# Minibinder substitutions against a DUF4131 domain-containing protein

The target was a DUF4131 domain-containing protein from Thermodesulfobacteriales.

Target sequence: MKKLSLSILFLVLAAGAFWYMKHHGHKAYTVEEVLSQASALNGQRVCVRGTVRKPFSALVAGYFRLEGASGTSLHVITNGAVPQPETKTTVCGTFREAYRLGALSLPVIIVP

Starting minibinder: SKEKIKLIEKLMIETTIETIKVITEIIRIQNANYYNEDKLEKLKKKFIENVIYFIKLLILYLEEQLQQHHQ

Computed backbone of the complex, before any changes:
Amino acid sequence: MKKLSLSILFLVLAAGAFWYMKHHGHKAYTVEEVLSQASALNGQRVCVRGTVRKPFSALVAGYFRLEGASGTSLHVITNGAVPQPETKTTVCGTFREAYRLGALSLPVIIVP
Amino acid sequence: SKEKIKLIEKLMIETTIETIKVITEIIRIQNANYYNEDKLEKLKKKFIENVIYFIKLLILYLEEQLQQHHQ
Repeated sequence: MKKLSLSILFLVLAAGAFWYMKHHGHKAYTVEEVLSQASALNGQRVCVRGTVRKPFSALVAGYFRLEGASGTSLHVITNGAVPQPETKTTVCGTFREAYRLGALSLPVIIVP
Repeated sequence: SKEKIKLIEKLMIETTIETIKVITEIIRIQNANYYNEDKLEKLKKKFIENVIYFIKLLILYLEEQLQQHHQ
């Protein structure tokens, strides 16, 4: 392959990747913002940022808390995989204002 | 010299391969349902650094090619 062709291909690839990263930035709520707008966001896909606390993973289900700056937490339910504990993480999934967990109804994010 | 040109070409190829790996990981992370924000930011920084490095290598390559063709 000609060396000039490699340089052109690399520059085109880099420009395309830069464009992709610029246009795939996601607007993410804080935990506090989601909870303050809970009724409006109910049933909608949202992305929320926070700190991962107490992750637990079983074969077909995972759970962790996503803690906001104020110490307020949002519960997250996954299909098994969970993030590393104590990391700053953005989570995207369906928000449910009053998801039933046994005798309790709690705000949660359901990760598909 | 031809040895210098071959070294620059090797470094350009290696940088290209590494950059493709970085781009692939960024795309994978941005399409995930959750991701570590610090890891994504570090990868984006690495991508920019690799592009800058490649451009510097390209400038050196062109300068060395012009020196040889002038003779």

All structures and binding effects described here were predicted from computer models of the interface, not measured.

## T16V+N50S+Y61F

T16V+N50S+Y61F ranked level with the starting sequence, which remained the working design. In the binder's first helix, Val16 lay against target Phe10 as the similarly shaped threonine had. In the second helix, Ser50 gave up a marginal contact with Phe10, and Phe61 only grazed target Lys3, where tyrosine had packed.

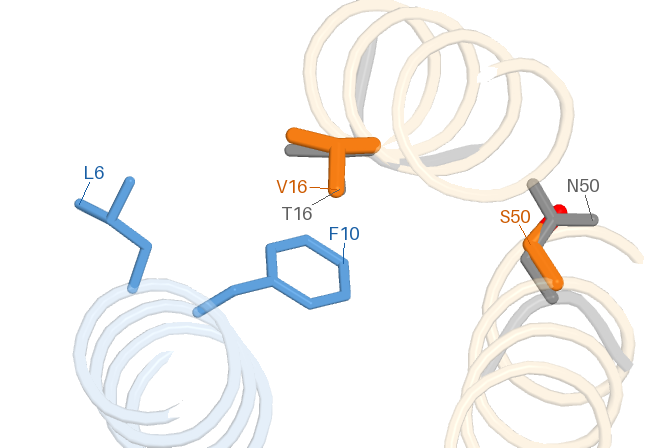
T16V and N50S near target Leu6 and Phe10, with old side chains in gray, new ones in orange and target residues in blue. These views use one predicted model apiece and draw its polar contacts as dashes; the text goes by what most predictions agree on, which may be fewer bonds.

## E9D+Y35F+L58H

The predicted effect of E9D+Y35F+L58H was neutral, and it was not kept. Asp9 added a salt bridge to target Lys3 and His58 a hydrogen bond to target Ser7, but such polar contacts may only repay the cost of displacing water. On the binder's short strand, Phe35 preserved tyrosine's packing and backbone hydrogen bonding with target Thr90.

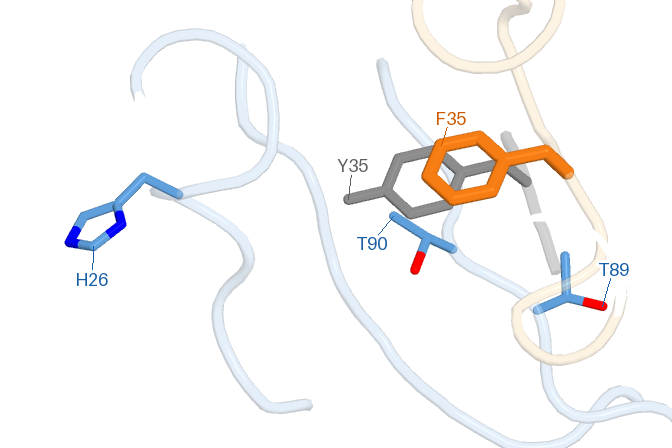
Y35F with target His26, Thr89 and Thr90.

## N36D

N36D left the ranking essentially unchanged and was not adopted. This strand residue merely brushed target Thr87 and Lys88 as asparagine, and also Thr89 as aspartate. The new charge formed no salt bridge with the lysine.

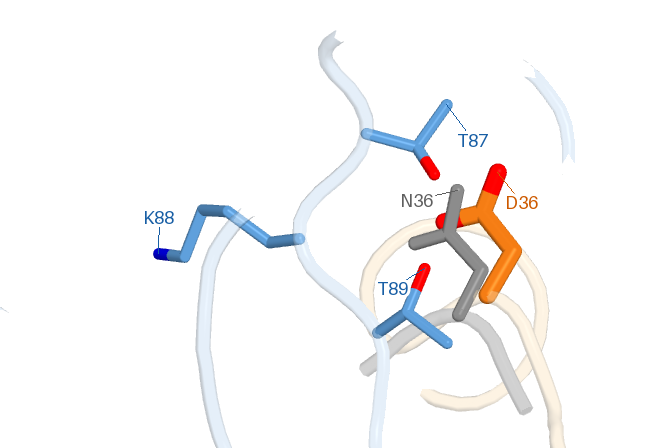
N36D beside target Thr87, Lys88 and Thr89.

## N36P+E37D+F54L

N36P+E37D+F54L ranked far worse, and no reliable binding pose emerged. Binder Glu37 had hydrogen-bonded to the backbone of target Lys88 and to Thr90, while binder Phe54 had covered target Ser7 and Phe10. Proline could have distorted the strand, aspartate could have fallen short of Thr90, or leucine could have left a gap against the target helix. The variant could not distinguish these possibilities.

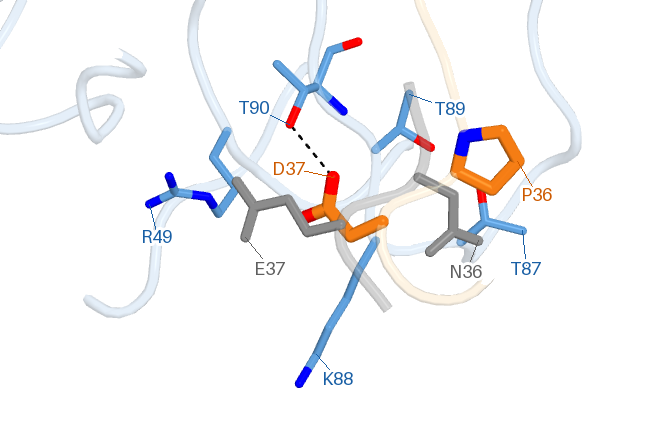
E37D and N36P with target Arg49, Thr87, Lys88, Thr89 and Thr90.

## N36D+L66Q

N36D+L66Q performed much like the working design in silico and was set aside. Asp36 again stayed at the fringe of target Thr87 and Lys88. Position 66, late in the second helix, had no consistent target contact as either leucine or glutamine.

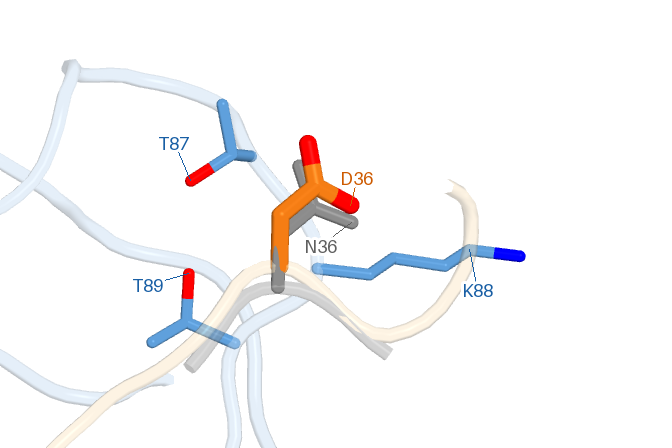
N36D next to target Thr87, Lys88 and Thr89.

## K44R+V51K

K44R+V51K was computed to be strongly unfavorable, and the complex could not be modelled with confidence. In the second helix, Lys44 had rested on target Met21 and Val51 on target Phe10. Arginine kept the charge at 44, so forcing lysine into a hydrophobic site at 51 seemed the likelier problem, though neither was tested alone.

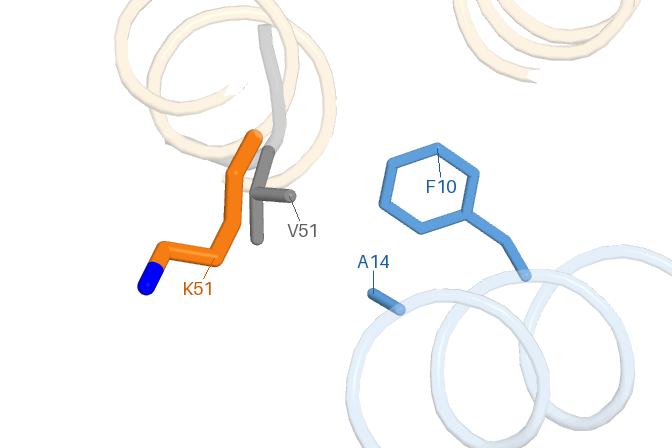
V51K with target Phe10 and Ala14.

## I27M

I27M ranked neither better nor worse, so isoleucine stayed. Both side chains packed from the first helix against target Tyr20, suggesting that this ring accepted a flexible hydrophobic partner as readily as a branched one.

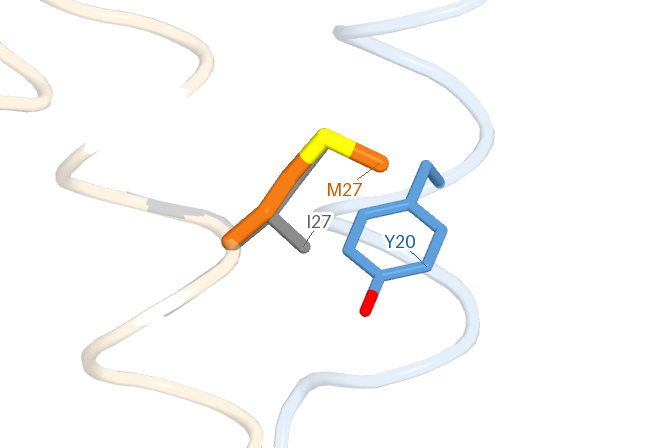
I27M against target Tyr20.

## K4L+I5S+T24I

K4L+I5S+T24I made no appreciable predicted difference, and the starting sequence stood. None of these first-helix positions engaged the target consistently before or after, which probably explained their tolerance of changes in charge and polarity.

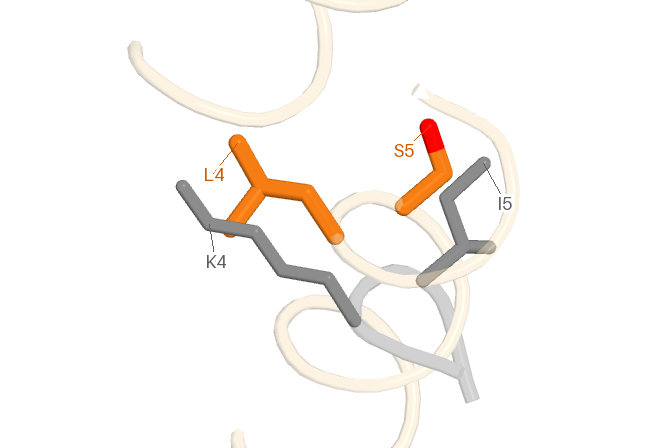
K4L and I5S, with no target residue close enough to draw.

## Y34M+Y35T+N36D

Y34M+Y35T+N36D outperformed the starting sequence in silico and became the working design. Binder Tyr34 had lain against target Ala81, Val82, Pro83 and Val91, hydrogen-bonding to the Val82 backbone. Met34 gave up that bond and reached target Phe64 and Thr78 while retaining Ala81 and Val91. Its flexible, nonpolar chain may have fitted this largely hydrophobic pocket better than a rigid ring.

Thr35 maintained backbone pairing with target Thr90 without tyrosine's packing, and Asp36 remained peripheral. Since N36D had been neutral alone, the gain probably came from position 34 or 35.

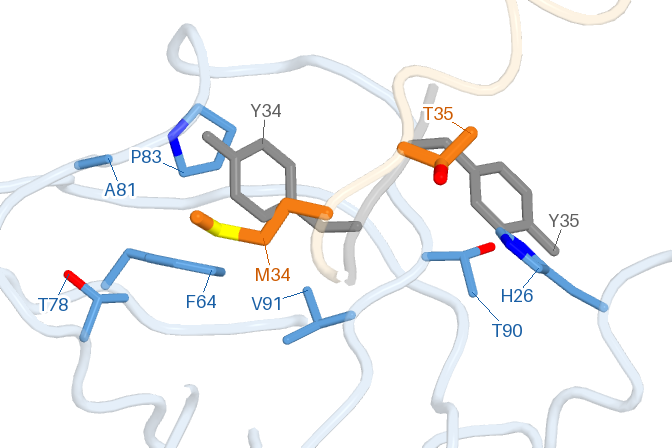
Y34M and Y35T with target His26, Phe64, Thr78, Ala81, Pro83, Thr90 and Val91.

## I26V+F47M+Y61Q

I26V+F47M+Y61Q underperformed badly in silico, leaving no trustworthy pose. In the starting model, binder Phe47 had spanned target Ala14, Ala17, Phe18 and Met21, with binder Ile26 also on Met21 and Tyr61 on target Lys3. Shrinking Ile26 and removing both rings plausibly stripped too much packing from the target helix, but no single substitution could be blamed.

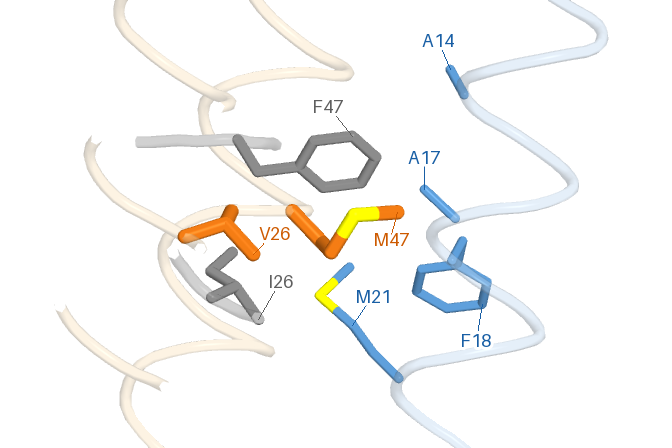
F47M and I26V laid onto the earlier design's pose, with target Ala14, Ala17, Phe18 and Met21.

## T35Y

The reversion T35Y ranked about the same, and Thr35 was retained. Tyrosine restored packing on target Thr90, and binder Glu37 gained a salt bridge to target Arg49, while a few contacts elsewhere faded. Backbone pairing with Thr90 persisted with either side chain. Because threonine proved dispensable, Met34 emerged as the likely source of the earlier gain.

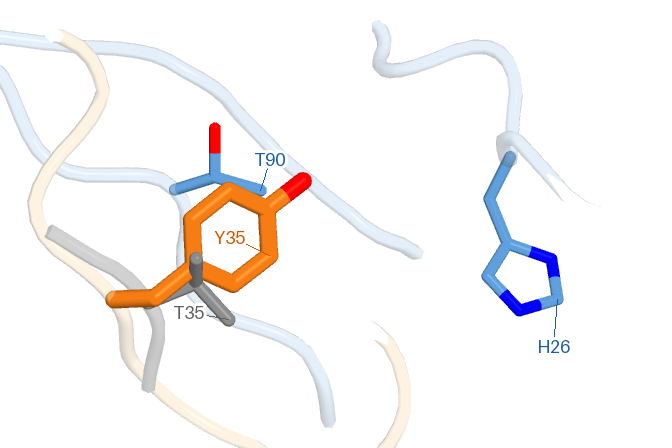
T35Y beside target His26 and Thr90.

## F47Y+F54T

The predicted effect of F47Y+F54T was strongly negative, with no dependable placement of the binder. Tyr47 would have pushed a hydroxyl into the nonpolar patch around target Ala14, Phe18 and Met21. Thr54 would have removed the ring covering target Ser7 and Phe10. Either change to the second helix might have been enough.

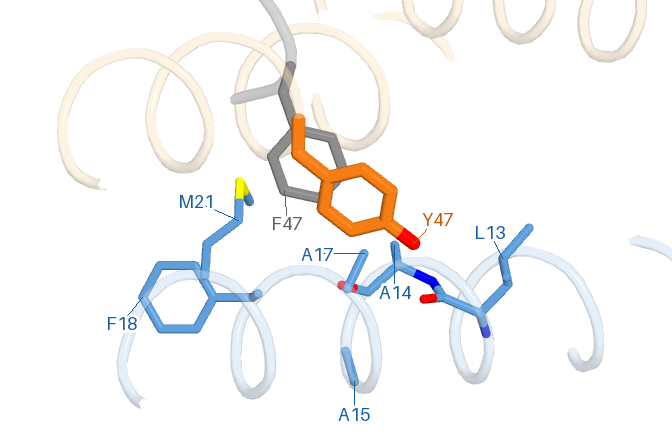
F47Y superimposed on the earlier design's pose, with target Leu13, Ala14, Ala15, Ala17, Phe18 and Met21.

## T16E+F54Y

T16E+F54Y was computed to be favorable and was carried into the working design. Glu16 kept threonine's contact with target Phe10 and extended to a salt bridge with target Lys3. Tyr54 still packed on target Ser7 and Phe10, added Leu11, and hydrogen-bonded to Ser7. Both substitutions thus preserved packing while supplying a complementary polar group, an attractive explanation, although their contributions were not separated.

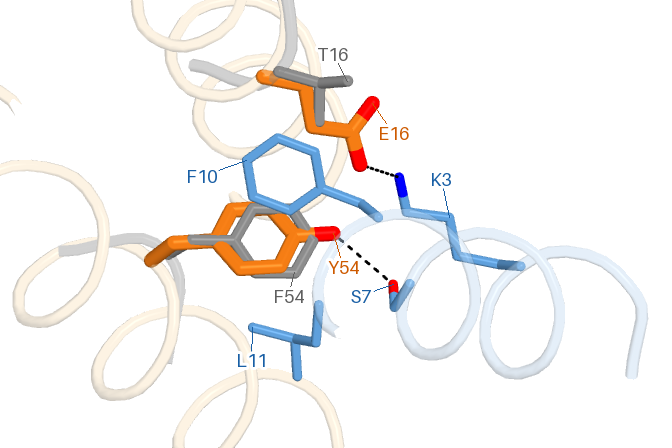
F54Y and T16E with target Lys3, Ser7, Phe10 and Leu11.

## I29M

I29M ranked better and joined the working design. Neither isoleucine nor methionine made lasting contact with the target from this spot late in the first helix, so the contacts did not explain the gain. An indirect effect on the binder's own packing was possible.

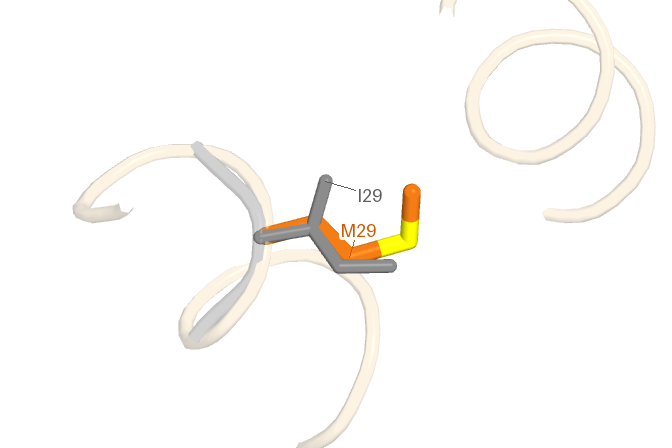
I29M, with no target residue near enough to be shown.

## E16F+N31F+E37S

E16F+N31F+E37S was expected to hurt binding and was rejected. Phe16 spread over target Leu6, Leu9 and Phe10 but removed the negative charge near target Lys3, while Phe31, like asparagine, only skimmed target Tyr20. Ser37 kept backbone pairing with target Lys88 and added a hydrogen bond to that backbone, yet lost glutamate's bond to Thr90 and packing on Thr89. Binder Gln30 also lost its bond to the target Met21 backbone. The added hydrophobic contact apparently failed to offset the losses.

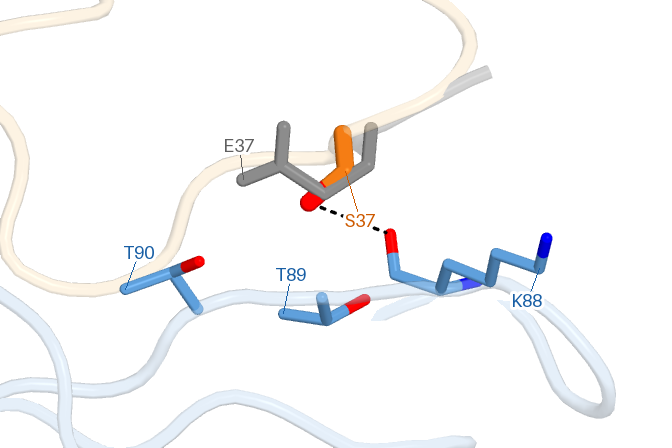
E37S with target Lys88, Thr89 and Thr90.

## I26T+M34I+Y54K

I26T+M34I+Y54K ranked much worse and yielded no credible complex. Thr26 offered target Met21 a smaller, more polar partner, and branched Ile34 may have lacked methionine's reach toward target Phe64 and Thr78. Lys54 replaced the ring on target Ser7, Phe10 and Leu11 with a charged chain. Any of these could have contributed.

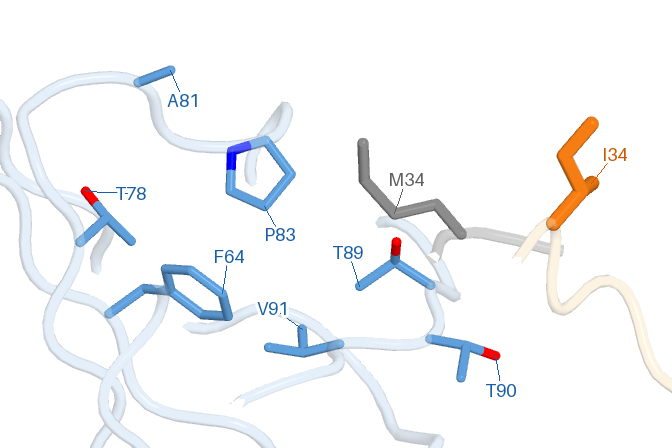
M34I with target Phe64, Thr78, Ala81, Pro83, Thr89, Thr90 and Val91.

## M34Y+T35Y

The double reversion M34Y+T35Y underperformed in silico and was not kept. Tyr34 regained target Pro83 and the hydrogen bond to the Val82 backbone but abandoned Phe64 and Thr78. Tyr35 again packed on target Thr90, and binder Gln30 lost its bond to target Met21. As T35Y alone had been neutral in an earlier background, the decline most likely reflected the loss of Met34.

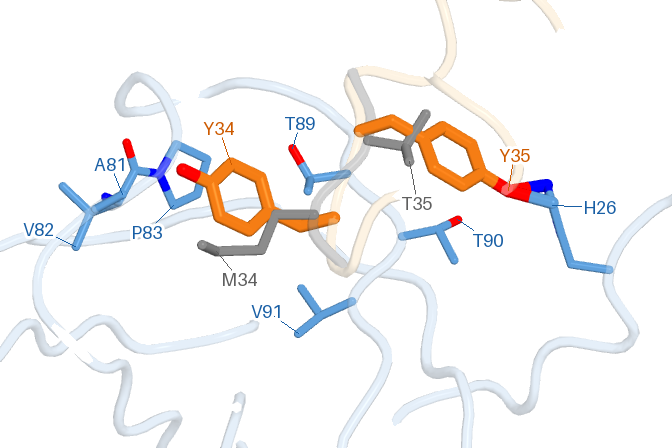
M34Y and T35Y with target His26, Ala81, Val82, Pro83, Thr89, Thr90 and Val91.

## The final design

The best design carried T16E+I29M+Y34M+Y35T+N36D+F54Y. It ranked far better than the start, and its interface was predicted with confidence.

Final sequence: SKEKIKLIEKLMIETEIETIKVITEIIRMQNANMTDEDKLEKLKKKFIENVIYYIKLLILYLEEQLQQHHQ

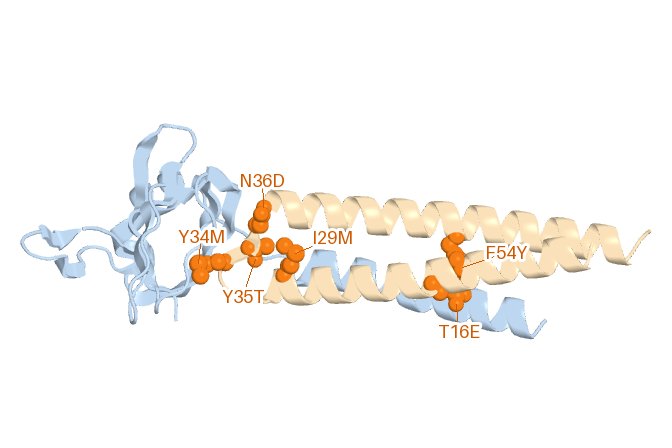
The final complex, with the target in pale blue, the binder in pale orange and side chains that differ from the start as orange spheres.

## What this target wants from a binder

Along the target helix, the predictions favored mostly hydrophobic cover: binder Phe47 against Ala14, Phe18 and Met21, Ile26 against Met21, and isoleucine or methionine at 27 against Tyr20. At 54 they favored an aromatic ring on target Phe10, with tyrosine also bonding to Ser7. Tyr54 was favored together with Glu16, whose salt bridge to target Lys3 did not persist in the final model.

Along the target strand, they favored backbone pairing from binder Asn33, Thr35 and Glu37 to Cys92, Thr90 and Lys88, respectively. The best-supported side-chain preference here was flexible, nonpolar Met34, reaching target Phe64 and Thr78. Position 35 accepted threonine, tyrosine or phenylalanine, and position 36 asparagine or aspartate. Away from the interface, Met29 was favored for no evident reason.

The predictions argued against replacing Phe47, removing the ring at 54, shrinking Ile26 or Glu37, and placing lysine at 51 or proline at 36, although each warning came from combined substitutions. Extra hydrogen bonds or salt bridges did not by themselves guarantee a better ranking.